# Nanobody design against a Rieske domain protein

The target was a Rieske (2Fe-2S) domain protein from Actinomycetes.

Target sequence: MTDQQPIDVLAIDVLAAADLGDGDAHTVPAKLTGWSDAITVFRDGDTYYALDDTCPHEKASLGEGWLENGEIECPLHQSRFSLKTGAVTCLPATRNARTHKVEAIAGRLWLTPGQSPTDAG

Starting nanobody (both chains numbered sequentially): EVQLVESGGGLVQAGESLRLSCAASGSTSGIAKMGWYRQPPGKQREGVAAIFSSGNIYYAESVKGRFAISKANAKNTVYLQMNSLRPEDTAVYYCKVNWKGRTYWGQGTQVTVSS

A model of the two together, with the target as the first chain:
């Protein structure tokens, strides 16, 4: 069953931090992480965030969306989601995007699927 | 800061073509994505096409096969070739750029397609 929640999930080295520019996104395939969806890592200023890549409203890639003011806008129907919390902030979507932990360690970005970004410390 | 200058709009008949261009100037290092939105009369602005710095391209379903986005990297200019235009393509077309976590918009150019 599943719940593949965090007990056995390891952090995955996904890219060099220098390779992700401010405002850019990098989508990590589900095959690499074992997660149920691809996960996109976003950079906003000096902070990194990660969300499931599939927009909760429609099958569109959030990694192909438009980043502004801490939110990502789905490219298909312009729903918006908080990068920090995944919370939907603009219709038509009504379901939140799922967040994951990402950390910059020694110049590399490490992704931990399914783990809360603030509680994993 | 990024400044955007759009051009190429106009009045055409259904089935004709137009080419829009948008030149980005100012602090253009680090542009992640360039693209186009449009606002039809009385409707909300909607995405049309975009091209990422990686070269990946997105099109709205309503324009696939008719519109083509491209860019001239040396000039930080994005183009939208619009073929087989239809009256429902009538809109103000806006250039949009993501630069360093911020979005910048052009002033818009009117495209009117008469039947």
């Amino acid at each position: 069953m599943t719940d593949q929640q965090p007990i056995d999930v390891l952090a995955i080295d996904v890219l060099a931090a220098a390779d992700l520019g401010d405002g850019d996104a990098h989508t990590v395939p589900a095959k690499l992480t074992g997660w149920s969806d691809a996960i996109t890592v976003f950079r906003d200023g000096d902070t990194y965030y990660a969300l499931d890549d599939t927009c909760p409203h429609e099958k569109a890639s959030l990694g192909e969306g438009w980043l502004e003011n801490g939110e990502i806008e789905c490219p298909l129907h312009q729903s918006r989601f908080s990068l920090k919390t995944g919370a939907v902030t603009c219709l038509p979507a009504t379901r939140n995007a799922r967040t994951h932990k990402v950390e910059a360690i020694a110049g590399r970005l490490w992704l931990t699927p399914g783990q809360s970004p603030t509680d994993a410390g | 800061e990024v400044q955007l200058v759009e051009s190429g709009g106009g009045l055409v008949q259904a089935g004709e073509s137009l080419r829009l261009s948008c030149a980005a100037s100012g602090s253009t290092s680090g542009i992640a994505k360039m693209g186009w939105y449009r606002q039809p009369p009385g409707k909300q602005r909607e995405g049309v096409a975009a091209i990422f710095s990686s070269g990946n391209i997105y099109y709205a379903e309503s324009v696939k096969g008719r519109f083509a986005i491209s860019k001239a990297n040396a000039k930080n200019t994005v183009y939208l070739q619009m073929n087989s235009l239809r009256p429902e393509d009538t809109a103000v077309y806006y250039c949009k750029v993501n630069w360093k976590g911020r979005t910048y918009w052009g002033q818009g150019t009117q495209v009117t397609v008469s039947s």

Every structure and effect described here was predicted by computation, and binding was never measured.

## CDR3 and the target strand around Trp66

Variant 1 changed asparagine 98 to histidine, lysine 100 to histidine and arginine 102 to tyrosine. The modelled interface deteriorated. Binder Asn98 had rested on target Trp66 and hydrogen-bonded to the backbone of target Leu67, while the other two residues only grazed the target. The variant could not be docked with confidence. A histidine ring may have fitted poorly in place of the amide, but its effect was not isolated.

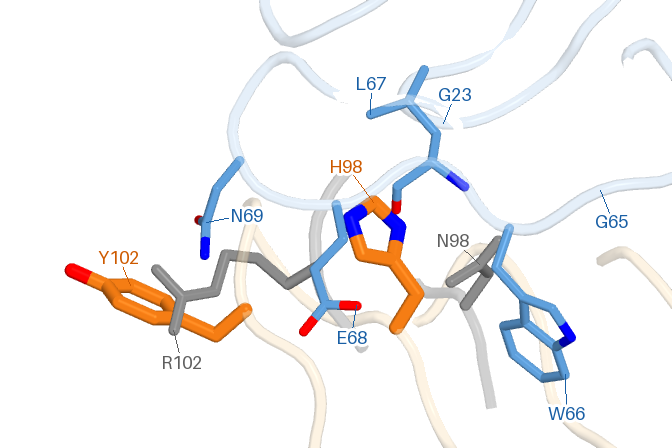
Asparagine 98 to histidine and arginine 102 to tyrosine near target Trp66, Leu67 and Asn69, with old side chains gray, new ones orange and target residues blue. Only one of the repeated predictions is pictured each time, with dashes for its possible hydrogen bonds; the text goes by what most predictions agree on, which may be fewer bonds.

Variant 2, again made from the starting design, changed lysine 96 to isoleucine, lysine 100 to tryptophan and glycine 101 to serine, for a predicted loss. Binder Lys96 had lain against target Trp66 and formed a salt bridge with target Glu73, whereas positions 100 and 101 were peripheral. No reliable pose emerged. Isoleucine cannot pair with a carboxylate, which made it the likeliest cause.

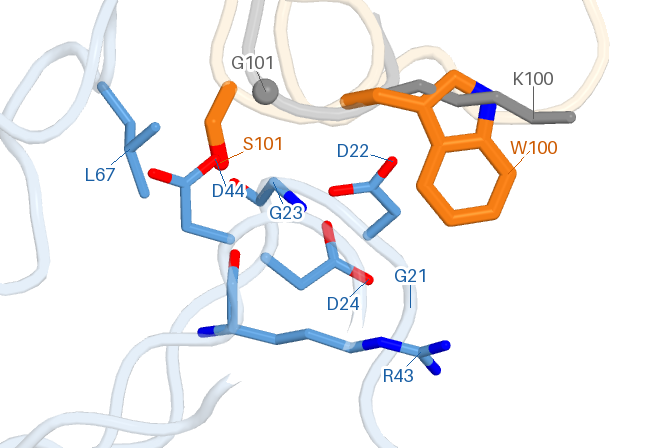
Lysine 100 to tryptophan and glycine 101 to serine, overlaid on the earlier pose near target Asp22, Asp24 and Leu67.

Variant 3 changed only lysine 96 to valine, and the modelled interface deteriorated. Its placement was uncertain too. Lysine offers both a hydrocarbon stem to lay against a ring and a terminal charge, and a short hydrophobic side chain apparently could not replace that combination.

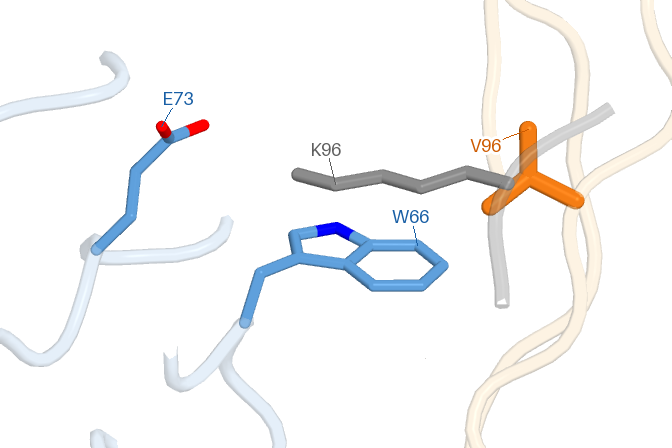
Lysine 96 to valine beside target Trp66 and Glu73.

In variant 4, threonine 103 to asparagine brought a predicted gain. Threonine had simply packed against target Glu68. Asparagine kept that contact, reached target Trp66, and hydrogen-bonded to Glu68 through both its side chain and its backbone. Its amide extends farther than a threonine hydroxyl and is a good donor to a carboxylate, which probably helped.

The framework also engaged further: binder Tyr37 hydrogen-bonded to the backbone of target Pro75, binder Gln44 met target His77, and binder Arg45 hydrogen-bonded to target Gln78. This variant became the incumbent, the best design so far and the basis for subsequent substitutions.

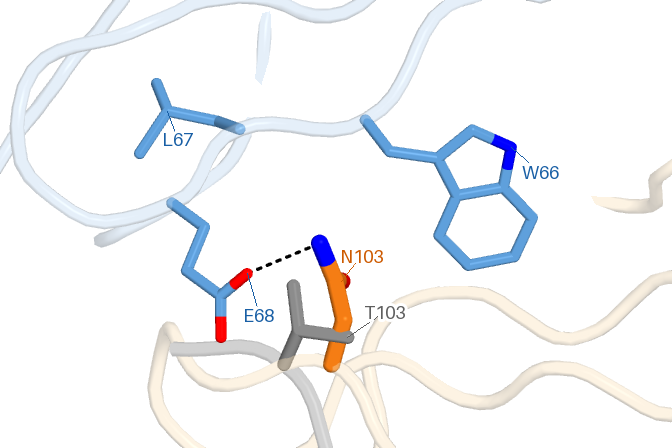
Threonine 103 to asparagine beside target Trp66, Leu67 and Glu68.

Variant 5 changed lysine 96 to serine, and the predicted loss was large. Serine has neither the charge to pair with target Glu73 nor the length to cover target Trp66, and no dependable pose was found. Polarity alone seemed no more adequate here than hydrophobicity.

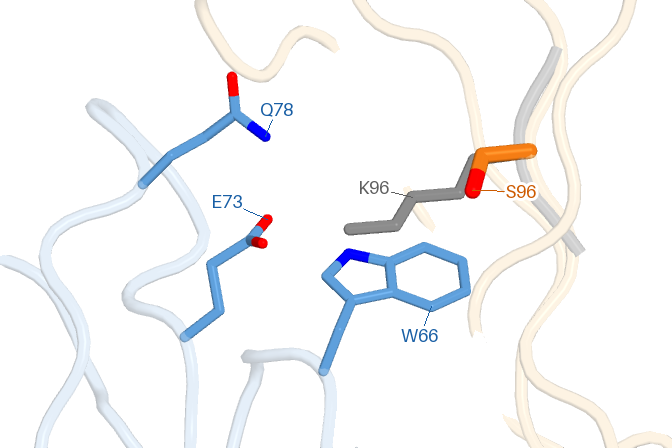
Lysine 96 to serine, overlaid on the incumbent's pose with target Trp66, Glu73 and Gln78.

## CDR1 and the neighbouring loops

With lysine 33 to alanine and tryptophan 99 to isoleucine, variant 6 showed a sharp deterioration of the modelled interface. Binder Lys33 had packed on target Trp66 and hydrogen-bonded to the backbone of target Gly65, while binder Trp99 had no consistent partner. The pose became uncertain. Removing the lysine was the more obvious suspect, although Trp99 could have supported the shape of CDR3.

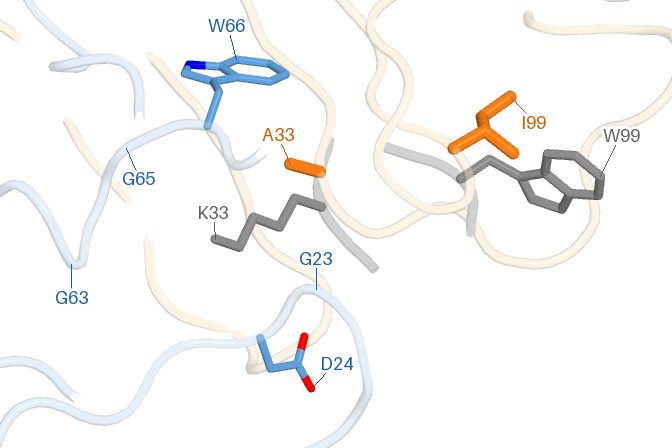
Lysine 33 to alanine and tryptophan 99 to isoleucine near target Asp24, Gly65 and Trp66.

Variant 7 combined lysine 33 to arginine, isoleucine 57 to serine and tyrosine 58 to histidine. A large predicted loss followed. Binder Tyr58 had packed against target Glu64 and Pro75, and binder Ile57 had just brushed Glu64. Arginine retained the charge at position 33, yet the variant had no convincing placement. Either its bulkier tip or the smaller ring at position 58 could have contributed.

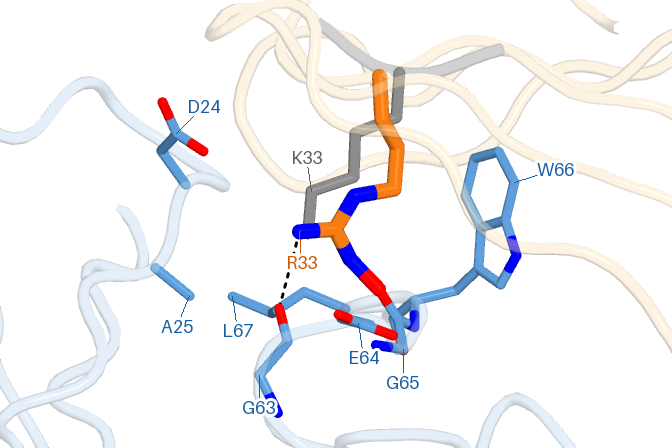
Lysine 33 to arginine near target Glu64, Gly65 and Trp66.

Variant 8 paired lysine 33 to threonine with asparagine 103 to serine, and the modelled interface deteriorated greatly. Both replacements were shorter, so they may have fallen short of the former hydrogen-bond partners, target Gly65 and Glu68. Without a trustworthy pose, this remained an inference.

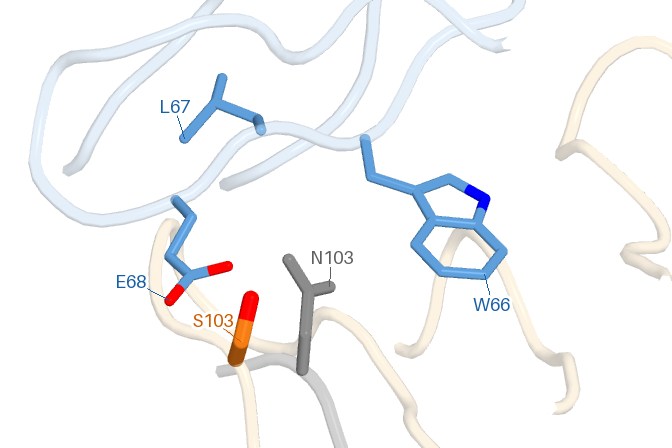
Asparagine 103 to serine beside target Trp66, Leu67 and Glu68.

Tyrosine 58 to methionine and asparagine 103 to histidine, in variant 9, produced a large predicted loss. The binding position was again unresolved. Methionine lacks the flat ring that had lain against target Pro75, and histidine presents its hydrogen-bonding atoms differently from the amide that had met target Glu68. Either might have mattered.

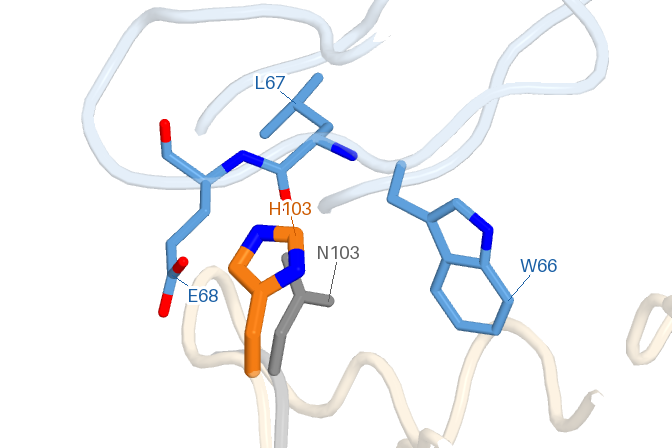
Asparagine 103 to histidine, overlaid on the incumbent's pose with target Trp66, Leu67 and Glu68.

Variant 10 carried lysine 33 to alanine alone. The modelled interface deteriorated severely. A methyl group cannot hydrogen-bond to the backbone of target Gly65, and the nanobody no longer docked reliably. With its surroundings unchanged, the lysine therefore appeared necessary, and its removal could account for variant 6.

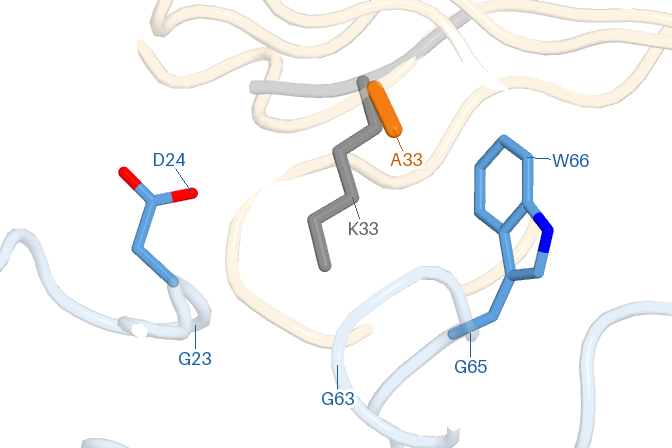
Lysine 33 to alanine, overlaid on the incumbent's pose near target Gly65 and Trp66.

Variant 11 changed tyrosine 58 to lysine and lysine 96 to glutamine, at a large predicted loss. No clear pose remained. Glutamine can hydrogen-bond but cannot form the salt bridge to target Glu73, consistent with the other replacements at position 96. The new lysine was near target Glu64, but its charge did not compensate, and the ring against target Pro75 was gone as well.

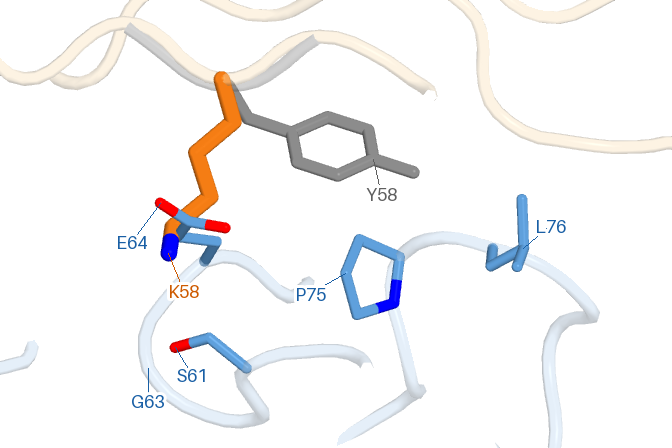
Tyrosine 58 to lysine, overlaid on the incumbent's pose near target Glu64, Pro75 and Leu76.

Variant 12 introduced lysine 33 to proline, arginine 102 to lysine and asparagine 103 to serine. Here the modelled interface deteriorated steeply. Binder Arg102 had only skimmed target Glu68, so its conservative replacement seemed the least likely cause of the uncertain docking. The other substitutions removed two hydrogen-bonding side chains, and proline may also have strained the backbone.

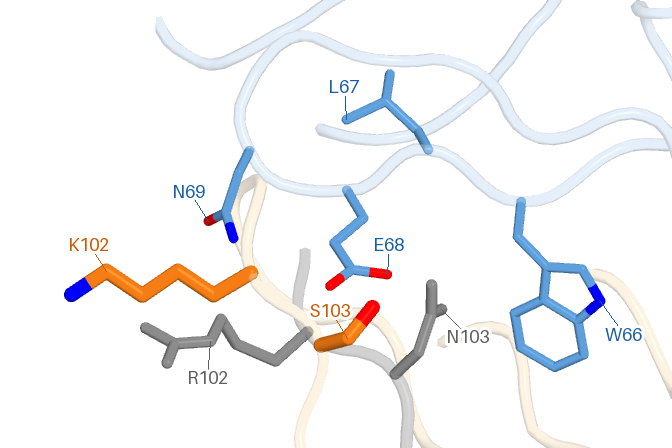
Arginine 102 to lysine and asparagine 103 to serine near target Trp66, Glu68 and Asn69.

For variant 13, isoleucine 57 to leucine and asparagine 103 to threonine, the result was a large predicted loss. It had no well-defined pose. Since binder Ile57 hardly met the target, the return to threonine and loss of the amide's bond to target Glu68 offered the simpler explanation, in agreement with variant 4.

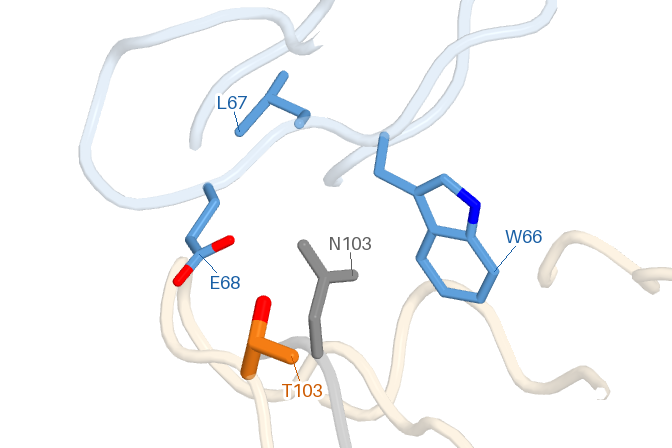
Asparagine 103 to threonine beside target Trp66, Leu67 and Glu68.

## CDR2 and the target loop at Glu64

Variant 14 changed lysine 33 to alanine, phenylalanine 52 to alanine and asparagine 98 to glycine, and the modelled interface improved. Binder Ala33 still packed on target Trp66, without the bond to target Gly65, and binder Ala52 still packed on target Glu64. Binder Gly98 only grazed Trp66 and lost the bond to target Leu67.

The pose shifted. Binder Ser54 and Asn56 now hydrogen-bonded to target Glu64, with Asn56 also packing against it, while the framework contacts gained in variant 4 disappeared. Trimming three side chains may have let the nanobody settle with polar CDR2 groups around the carboxylate. No single substitution could be credited, but alanine 33, so costly alone, was tolerated in this company. All three were carried forward in the new incumbent.

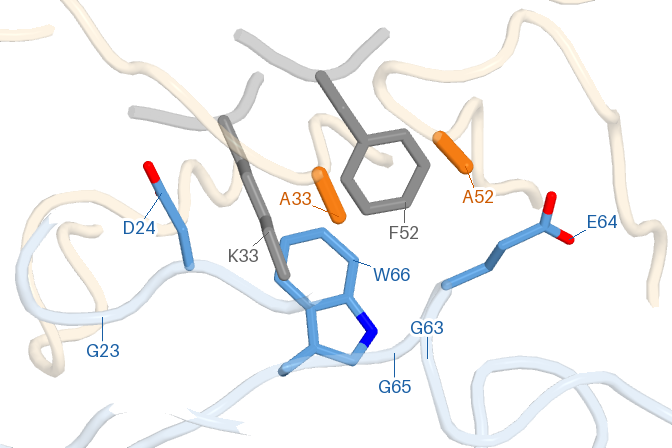
Lysine 33 to alanine and phenylalanine 52 to alanine near target Glu64, Gly65 and Trp66.

Variant 15 combined serine 54 to threonine with glycine 98 to aspartate. The predicted loss was large, and the docking became unreliable. Threonine retained a hydroxyl like the one that had bonded to target Glu64. Aspartate, however, put bulk and negative charge where glycine had sat close to target Trp66, on an already acidic surface, making it the more plausible cause.

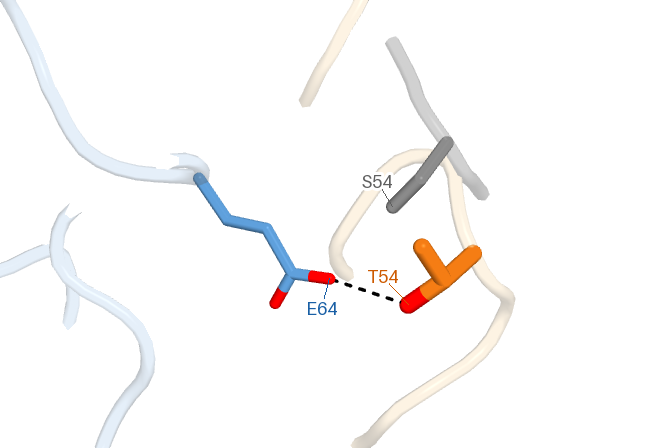
Serine 54 to threonine beside target Glu64.

Variant 16 combined serine 54 to threonine with isoleucine 57 to threonine, giving a predicted gain. Binder Thr54 kept the hydrogen bond to target Glu64 and added packing against it, plausibly through its extra methyl group. Position 57 had no persistent target contact before or after, so contacts did not explain any contribution it made. Both substitutions were kept, and the tolerance of Thr54 strengthened the suspicion of aspartate in variant 15.

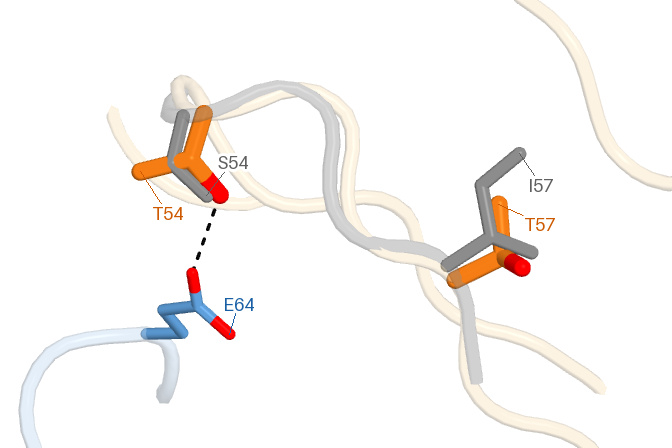
Serine 54 to threonine and isoleucine 57 to threonine, with target Glu64.

## What the target wants from a binder

Variant 16 was the best design overall, with a confidently modelled interface and a large predicted gain over the start. It differed by Ala33, Ala52, Thr54, Thr57, Gly98 and Asn103.

Final sequence: EVQLVESGGGLVQAGESLRLSCAASGSTSGIAAMGWYRQPPGKQREGVAAIASTGNTYYAESVKGRFAISKANAKNTVYLQMNSLRPEDTAVYYCKVGWKGRNYWGQGTQVTVSS

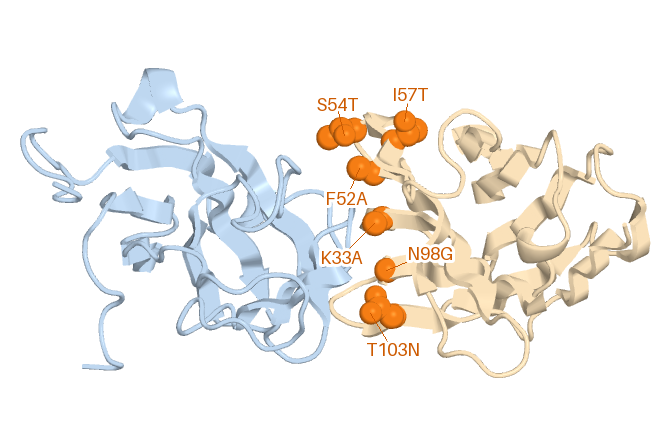
The final complex, with the target pale blue, the binder pale orange and side chains differing from the start as orange spheres.

The predictions favored a binder that covered target Trp66 and supplied partners to three glutamates. Target Glu73 took a salt bridge from binder Lys96, which also lay on Trp66, and a hydrogen bond from binder Tyr37, which packed on target Gln78. Target Glu68 was best served by the amide of binder Asn103. Target Glu64 accepted hydrogen bonds from binder Thr54, Asn56 and Tyr58. That tyrosine also packed on target Ala60, Pro75 and Leu76 and bonded to the backbone of target Ser61, although its replacement was never tested alone.

Small residues at binder positions 33, 52 and 98 were favored as a set. The predictions argued against shortening Lys33 in isolation, removing the charge at 96, replacing Asn103 or Tyr58 and, more tentatively, placing an acidic side chain at 98.